# Designing a nanobody against a Patulibacter DUF559 protein

The target was a DUF559 domain-containing protein from Patulibacter, possibly a single domain of it. The binding site combined a hydrophobic surface, formed by strand, loop and helix residues, with an acidic side chain and exposed backbone groups.

Target sequence: MHRTASEFERQLLTLVREHGLPLPLVNEIVLGFEVDFLWPDAGLVVEADGERWHAGDDRRRRDRQRDAALVAAGLTVLRIGWHQLTETPLTLVEQLRARLLPSSGLRRA

Starting nanobody (VHH): DVQLQESGGGLVQAGGSLRLSCAASGSLLKYIFVGWWRQAPGKEREFVARITRRGATNLADSVKGRFTISIDSAENTLALQMNRLKPEDTAVYYCFALGSHMYWGQGTQVTVSS

This is the structural model for those sequences.
């Protein structure tokens, strides 16, 4: 089991490609932050939420501040963990499809 | 650093139209988004519309169907066509460009009288 940032990126891109979703920009600098995945046309940022032995209060606070800045600039931020990618990938695909392809005739409930 | 300058604001009666323009000192097509935010007196600045270099647009729910955003790449200008204006659209409208930083214009006043 090799859970690195590079492996998360590779697996997410594979999933996106296999399900016909638009490809994101990777590691783009937005407002001084390097975001993991960006779909400009959808205004969507996806961040890998790495698994850690503990999530310190400082890290959680910085993540909230970063997310707030991106949201204030009009972006949607979605944090995705390894378990979503590996254990429920089809649920993740549907989350991404709904946000990336709303004009494809999809009727939202 | 891009410099952004809005024009086209003014006073208009409810139901009327205005077209805002934003001139840029450098290519607008190099940014992730270009678009408009607005701020009414005593309120927080709110998102209005944005467009990507590929032409994908997003508009706030409050203006969908009434406002249209476009880029004229030959003139290097961003436009906001505002139709069926309501008094609640009264605000200072700011042009913005998003990339490694957020760049703002100085704003143009739009006033919609009832």
């Amino acid at each position: 089991m090799h859970r690195t940032a590079s492996e998360f990126e590779r697996q997410l891109l594979t999933l996106v490609r296999e399900h016909g979703l638009p490809l994101p920009l990777v590691n783009e600098i937005v407002l001084g932050f390097e975001v993991d995945f960006l779909w400009p046309d959808a205004g969507l940022v996806v961040e890998a939420d790495g698994e850690r032995w503990h999530a310190g209060d400082d890290r959680r606070r910085r993540d909230r501040q970063r997310d707030a800045a991106l949201v204030a600039a009009g972006l949607t931020v979605l944090r995705i963990g390894w378990h979503q990618l590996t254990e429920t990938p089809l649920t993740l695909v549907e989350q991404l499809r709904a946000r990336l392809l709303p004009s494809s005739g999809l009727r939202r409930a | 650093d891009v410099q952004l300058q809005e024009s086209g604001g003014g006073l208009v009666q409810a139901g009327g139209s205005l077209r805002l323009s934003c001139a840029a000192s450098g290519s607008l097509l190099k940014y992730i988004f270009v678009g408009w935010w607005r701020q009414a007196p005593g309120k927080e600045r709110e998102f209005v519309a944005r467009i990507t270099r590929r032409g994908a647009t997003n508009l706030a729910d409050s203006v969908k169907g009434r406002f249209t955003i476009s880029i004229d790449s030959a003139e290097n200008t961003l436009a906001l066509q505002m139709n069926r204006l309501k008094p609640e659209d009264t605000a200072v409208y700011y042009c913005f460009a998003l990339g490694s930083h957020m760049y703002w214009g100085q704003g143009t006043q739009v006033t919609v009288s009832s």

Residues are numbered sequentially along each chain, without an antibody numbering scheme. All structures and binding outcomes were computed, and none was measured.

Initially, the nanobody's CDR1 residues I32 and F33 rested on target V30, L38, P40 and L75. CDR2 surrounded target D41 and reached the backbone of G74. CDR3 paired with the backbone of target L31 and G32 and made hydrophobic contacts nearby, while framework W37 lay against target A72 and A73. Each step mutated the current lead, the best design up to that point, and was compared with it.

## Step 1: I32Y/R54K

The modelled interaction got weaker with I32Y/R54K. In the starting design, I32 had packed against target V30 and L38, and R54 had formed a salt bridge with target D41. The variant could not be placed reliably. Tyrosine may have crowded the hydrophobic patch, or lysine may have paired less well with D41, but the effects were not separable.

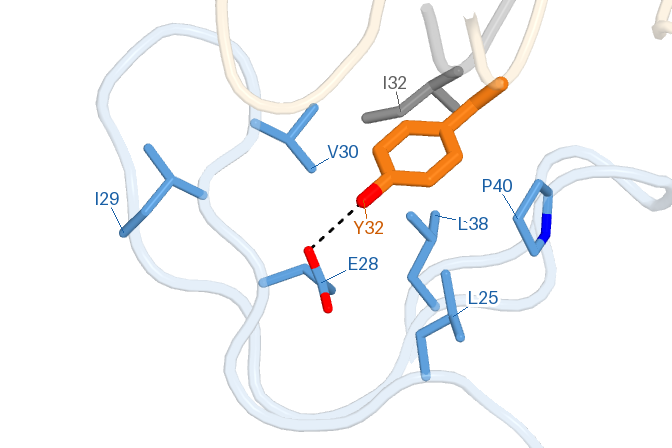
I32Y near target V30, L38 and P40, with the old side chain gray, the new one orange and target residues blue. Here and below, any dashes link polar atoms that lie close in one sampled model; only those that persist from model to model count as bonds in the text.

## Step 2: L98F/G99H

The CDR3 pair L98F/G99H was predicted to be deleterious. L98 had lain against target V30 and L31, while G99 made a backbone hydrogen bond with L31. No dependable binding mode emerged, and either bulky ring could have disturbed this close approach.

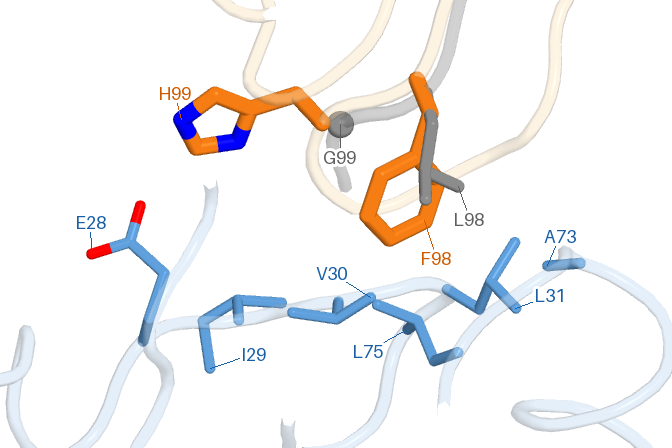
L98F/G99H laid onto the earlier pose, near target V30, L31, A73 and L75.

## Step 3: I32V/T57Y/H101R

With I32V/T57Y/H101R, the modelled interface improved, and this variant became the current lead. V32 kept the contacts with target V30 and L38, and R101, like the histidine, only grazed target L31. In CDR2, T57 had lacked a steady partner, whereas Y57 packed against R108 and A109 at the target's C-terminus. The pose shifted, and the nanobody's F33 lost contact with target P40. An aromatic ring suits the flank of an arginine, making Y57 a plausible contributor, although it was not tested alone.

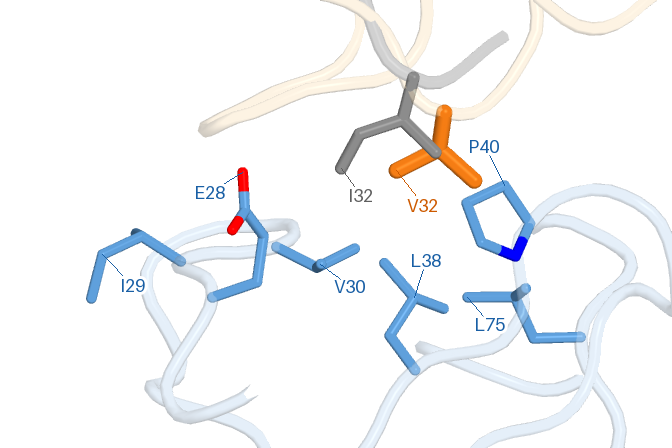
I32V beside target V30, L38 and P40.

## Step 4: A56H

The calculation disfavored A56H. Alanine had packed against target D41; histidine kept that contact, hydrogen-bonded to D41 and reached target R107. These gains did not explain the result, though burying a larger polar group may have cost more than it returned.

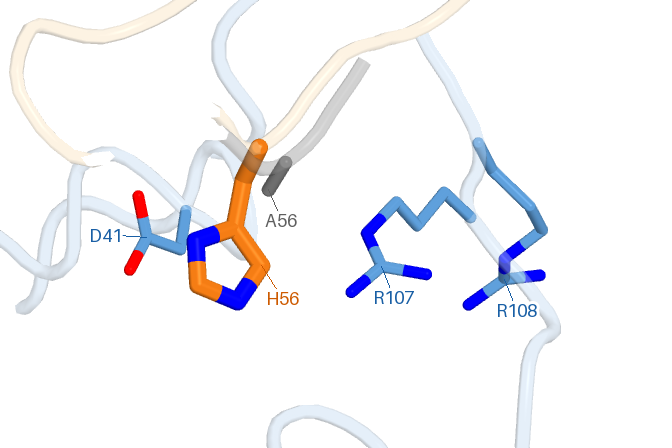
A56H with target D41, R107 and R108.

## Step 5: R50I/G55E/A56D

R50I/G55E/A56D made the modelled interaction much weaker, leaving no reliable pose. Isoleucine could not reproduce R50's hydrogen bond to the backbone of target G74. G55 had only brushed target R108 and A109, but A56 had rested on target D41, where an aspartate would risk repulsion. No single mutation could be blamed.

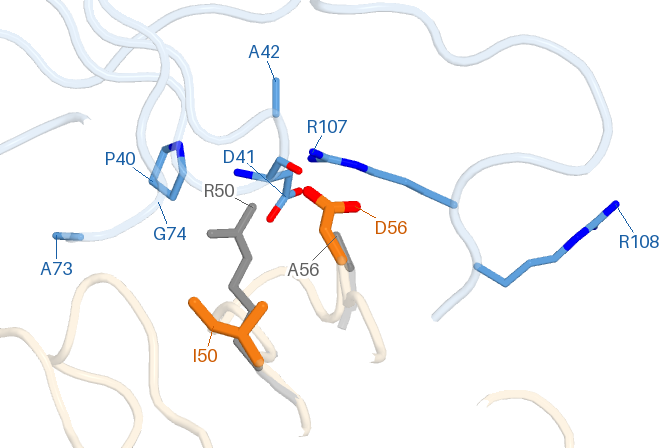
R50I and A56D laid onto the earlier pose, near target D41, G74 and R107.

## Step 6: L98Y

L98Y was predicted to be strongly deleterious. In the current lead, the leucine nestled among target V30, L31 and A73, whereas the tyrosine variant had no well-defined placement. Together with step 2, this suggested a hydrophobic recess too confined for an aromatic ring.

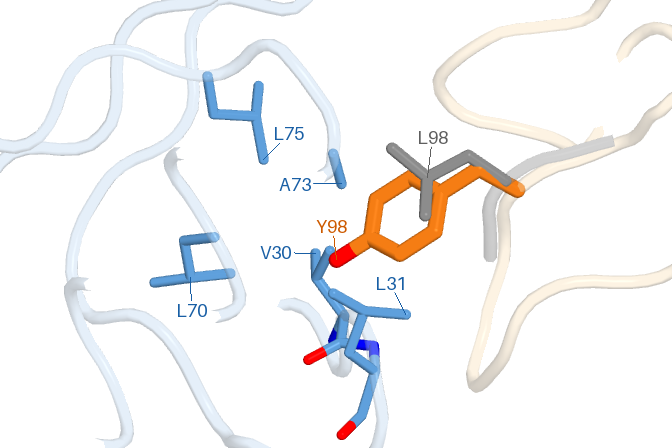
L98Y laid onto the earlier pose, among target V30, L31, A73 and L75.

## Step 7: S100L

The modelled interface deteriorated with S100L. Serine had made backbone hydrogen bonds with target L31 and G32. Leucine gained packing against target I29 but kept only the G32 bond, suggesting that backbone pairing was worth more here than added hydrophobic contact.

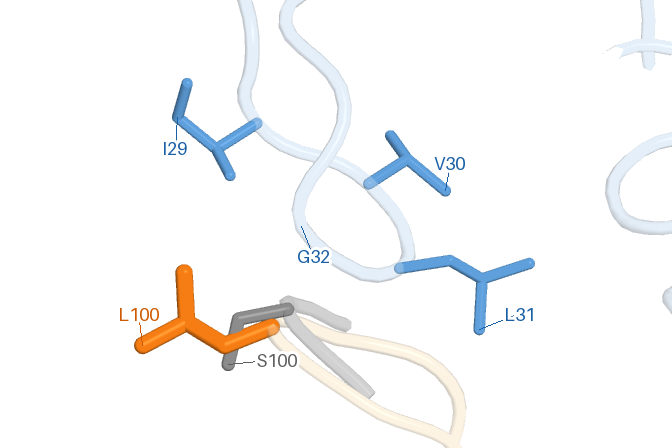
S100L beside target I29, L31 and G32.

## Step 8: R101G

R101G was disfavored by the calculation. Both residues only skimmed target L31, and the nanobody's M102 gained a contact with it, so the contacts offered no explanation. Glycine may have made CDR3 too flexible.

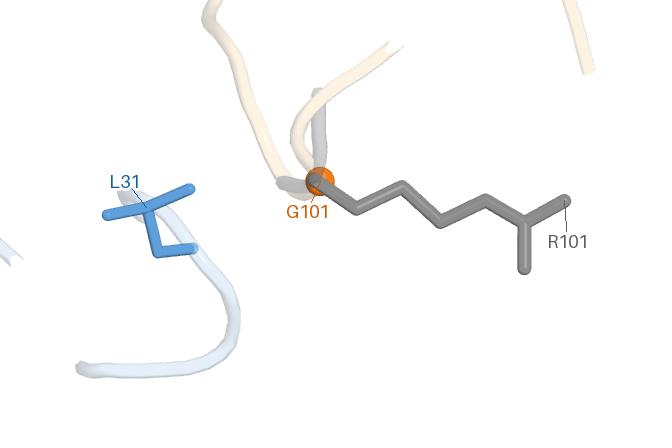
R101G near target L31.

## Step 9: R53W/G99V/S100N

Under R53W/G99V/S100N, the modelled interface deteriorated sharply, and the pose became uncertain. R53 had made only glancing contact with target L25, but G99 and S100 had provided the backbone pairing with target L31 and G32. Disruption of that pairing was a plausible but unproven cause.

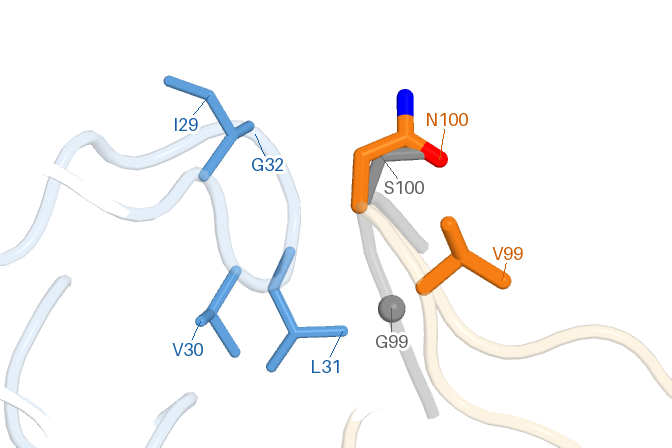
G99V and S100N laid onto the earlier pose, alongside target I29, V30, L31 and G32.

## Step 10: G55L

The modelled interaction weakened with G55L. Glycine had lightly touched target R108 and A109, and leucine added only a similarly faint contact with R107. The contacts did not account for the loss; perhaps leucine suited this CDR2 turn poorly.

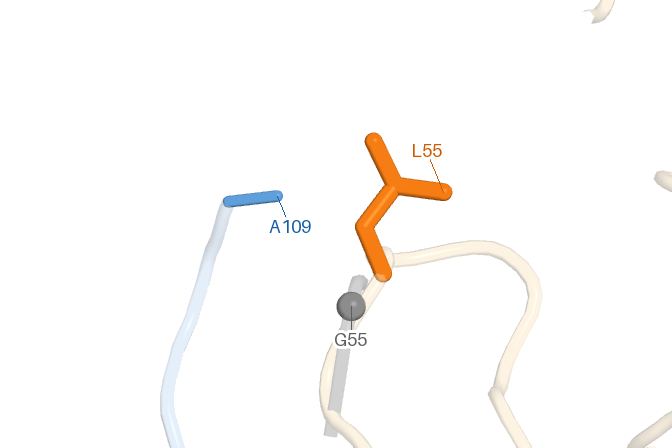
G55L near target A109.

## Step 11: R101A

R101A was predicted to be neutral, and the current lead was retained. Alanine, like arginine, scarcely met target L31. The long charged side chain therefore seemed dispensable, which pointed to glycine's flexibility as the likelier problem in step 8.

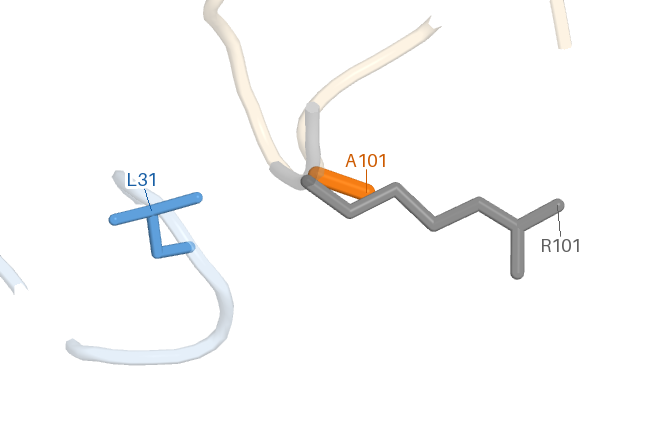
R101A near target L31.

## Step 12: F33R/Y57F

The calculation strongly disfavored F33R/Y57F and found no convincing pose. F33 had packed on target L75, and Y57 on target R108 and A109. Placing a charge against leucine was chemically more drastic than removing a hydroxyl, although the pair did not establish which mattered.

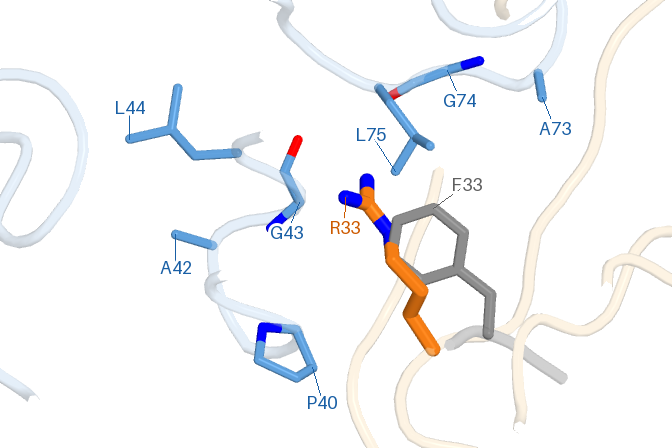
F33R near target P40, G74 and L75.

## Step 13: G99F

G99F alone made the modelled interaction much weaker. Glycine had hydrogen-bonded through its backbone to target L31, and the variant could not be positioned with confidence. All three replacements tried here had fared poorly, suggesting that the loop needed glycine's small size or backbone freedom.

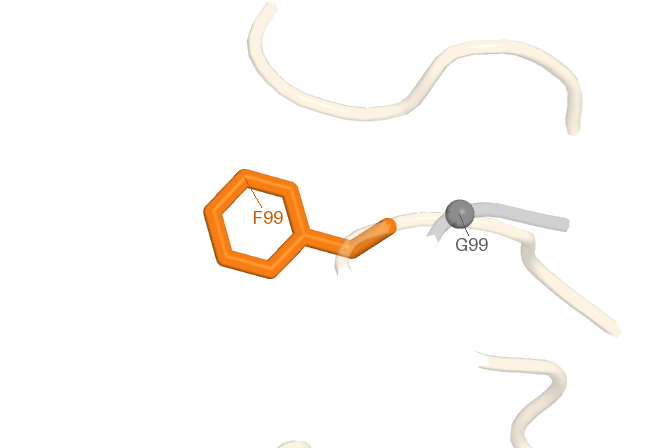
G99F laid onto the earlier pose, with no target residue close enough to be drawn.

## Step 14: T52S

T52S was predicted to be highly deleterious, and no trustworthy pose remained. In CDR2, threonine had packed against target P40 and D41 while hydrogen-bonding to D41. Serine retained the hydroxyl but lacked the methyl group, which probably supplied packing and held the hydroxyl in position.

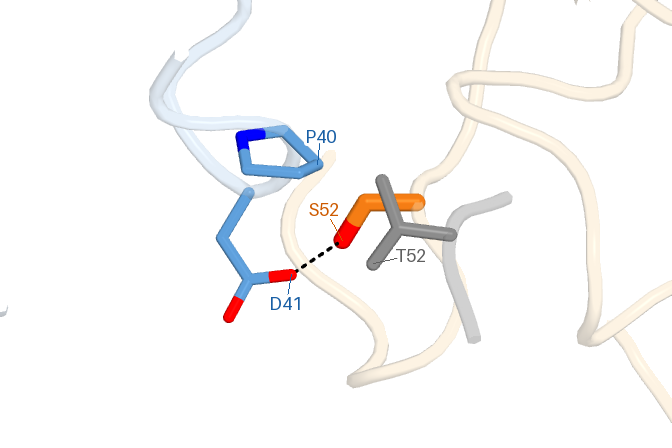
T52S beside target P40 and D41.

## Step 15: R53K/R54T

The modelled interaction got stronger with R53K/R54T, which was carried into the current lead. K53 lost the arginine's marginal contact with target L25. T54 gave up the salt bridge to target D41 but still packed against it, and hydrogen-bonded to both D41 and R108, also engaging R108 through a backbone bond. Elsewhere, the nanobody's V32 gained contact with target P40, and L98 with L75. The short polar side chain may have tied D41 to the target's tail, though its effect was not isolated.

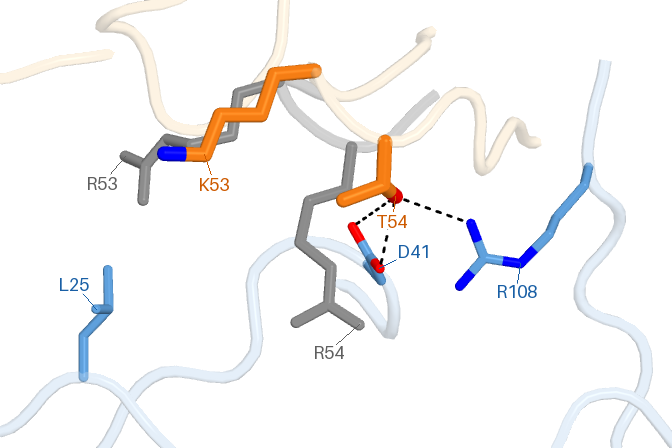
R53K/R54T with target L25, D41 and R108.

## Step 16: G55N

G55N left the modelled interface essentially unchanged and was not adopted. By now, G55 made a backbone hydrogen bond with target A109; asparagine preserved it and added packing on A109. Asparagine readily adopts glycine-like turn conformations, which may explain why it was tolerated where leucine, in an earlier lead, was not.

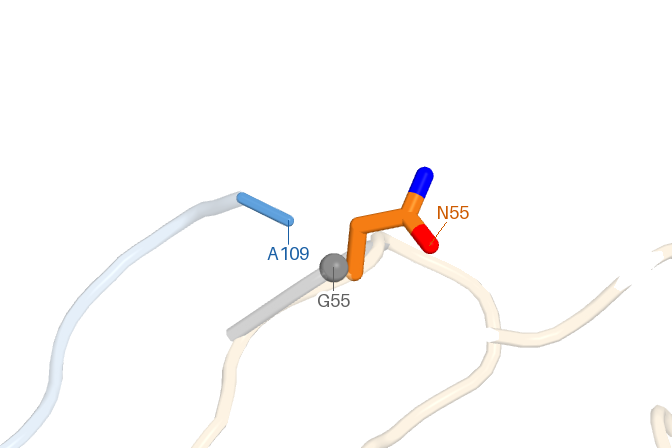
G55N beside target A109.

## Step 17: R50L/T54W

R50L/T54W was heavily disfavored by the calculation, with no credible binding mode. The mutations removed the side chain that bonded to target G74 and the hydroxyl that lay near target D41 and R108. Either loss, or the bulk of tryptophan, could have been responsible.

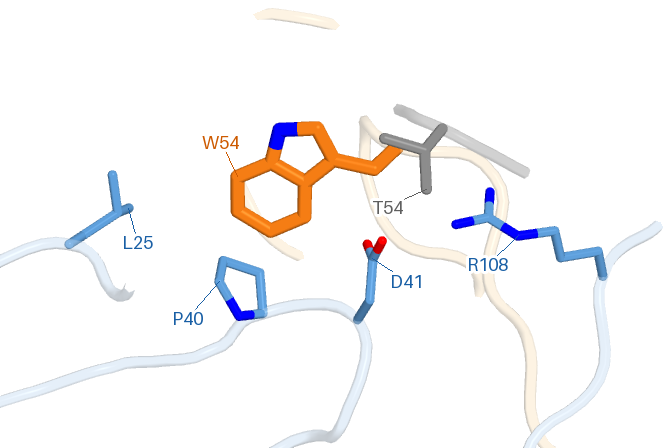
T54W laid onto the earlier pose, near target P40, D41 and R108.

## Step 18: R50S

The modelled interface deteriorated greatly with R50S alone, and the pose was again unresolved. Serine was presumably too short to replace arginine's hydrogen bond to the backbone of target G74. This isolated the importance of R50 and was consistent with steps 5 and 17.

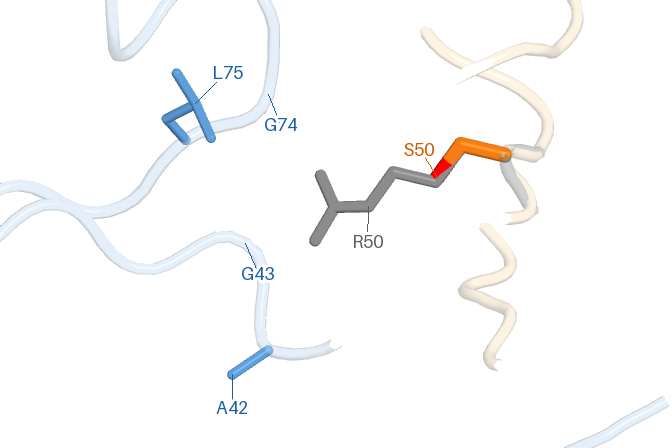
R50S near target A42, G43, G74 and L75.

## Step 19: N58V

N58V was predicted to be beneficial and became the current lead. Both asparagine and valine lay at the fringe of target L106, so the contacts did not explain the gain. Valine's preference for β-strands may have steadied the end of CDR2.

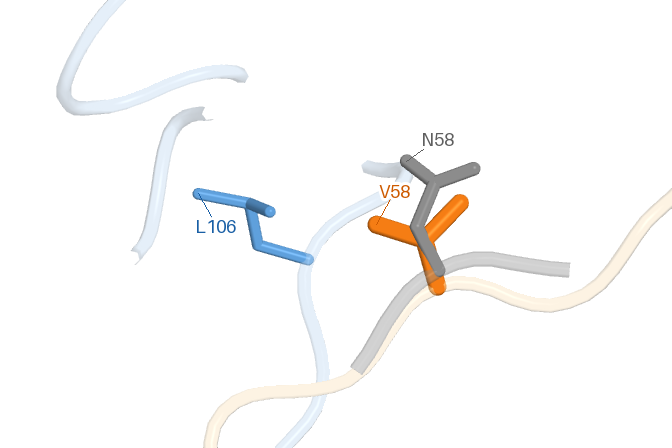
N58V near target L106.

## What the predictions favor

The best design carried I32V/R53K/R54T/T57Y/N58V/H101R. Its interface was confidently modelled, and its predicted interaction was much stronger than that of the starting nanobody.

Final sequence: DVQLQESGGGLVQAGGSLRLSCAASGSLLKYVFVGWWRQAPGKEREFVARITKTGAYVLADSVKGRFTISIDSAENTLALQMNRLKPEDTAVYYCFALGSRMYWGQGTQVTVSS

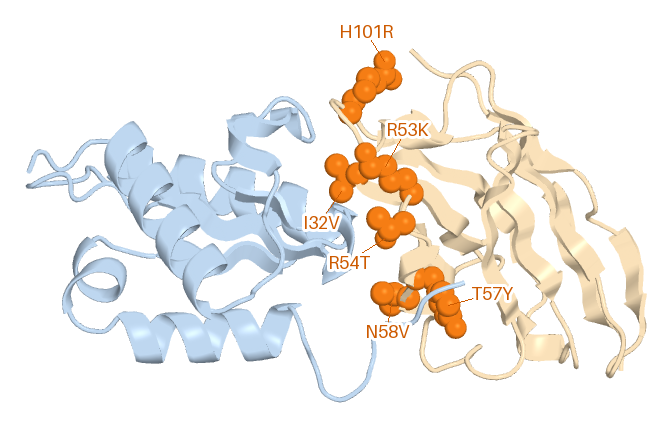
The final complex, with the target pale blue, the nanobody pale orange and side chains that differ from the start as orange spheres.

On the target's hydrophobic surface, the predictions favored nonpolar side chains of fitting size. The nanobody's V32 met target L38 and P40, F33 met L75, L98 lay among V30, L31, A73 and L75, and M102 covered A73. Glycine at 99 and serine at 100 supported backbone pairing with target L31 and G32.

In CDR2, they favored the long reach of R50 to target G74, and compact residues around target D41: threonines at 52 and 54 and alanine at 56. The target's tail, R107 to A109, was held by backbone hydrogen bonds from T54, G55 and Y57 and by Y57's packing, with valine preferred to asparagine at 58.

The calculations argued against aromatic bulk at 98, replacing G99 or R50, trimming T52 to serine, histidine at 56, leucine at 55 or 100, and glycine at 101. Added contacts alone did not ensure a stronger predicted interaction.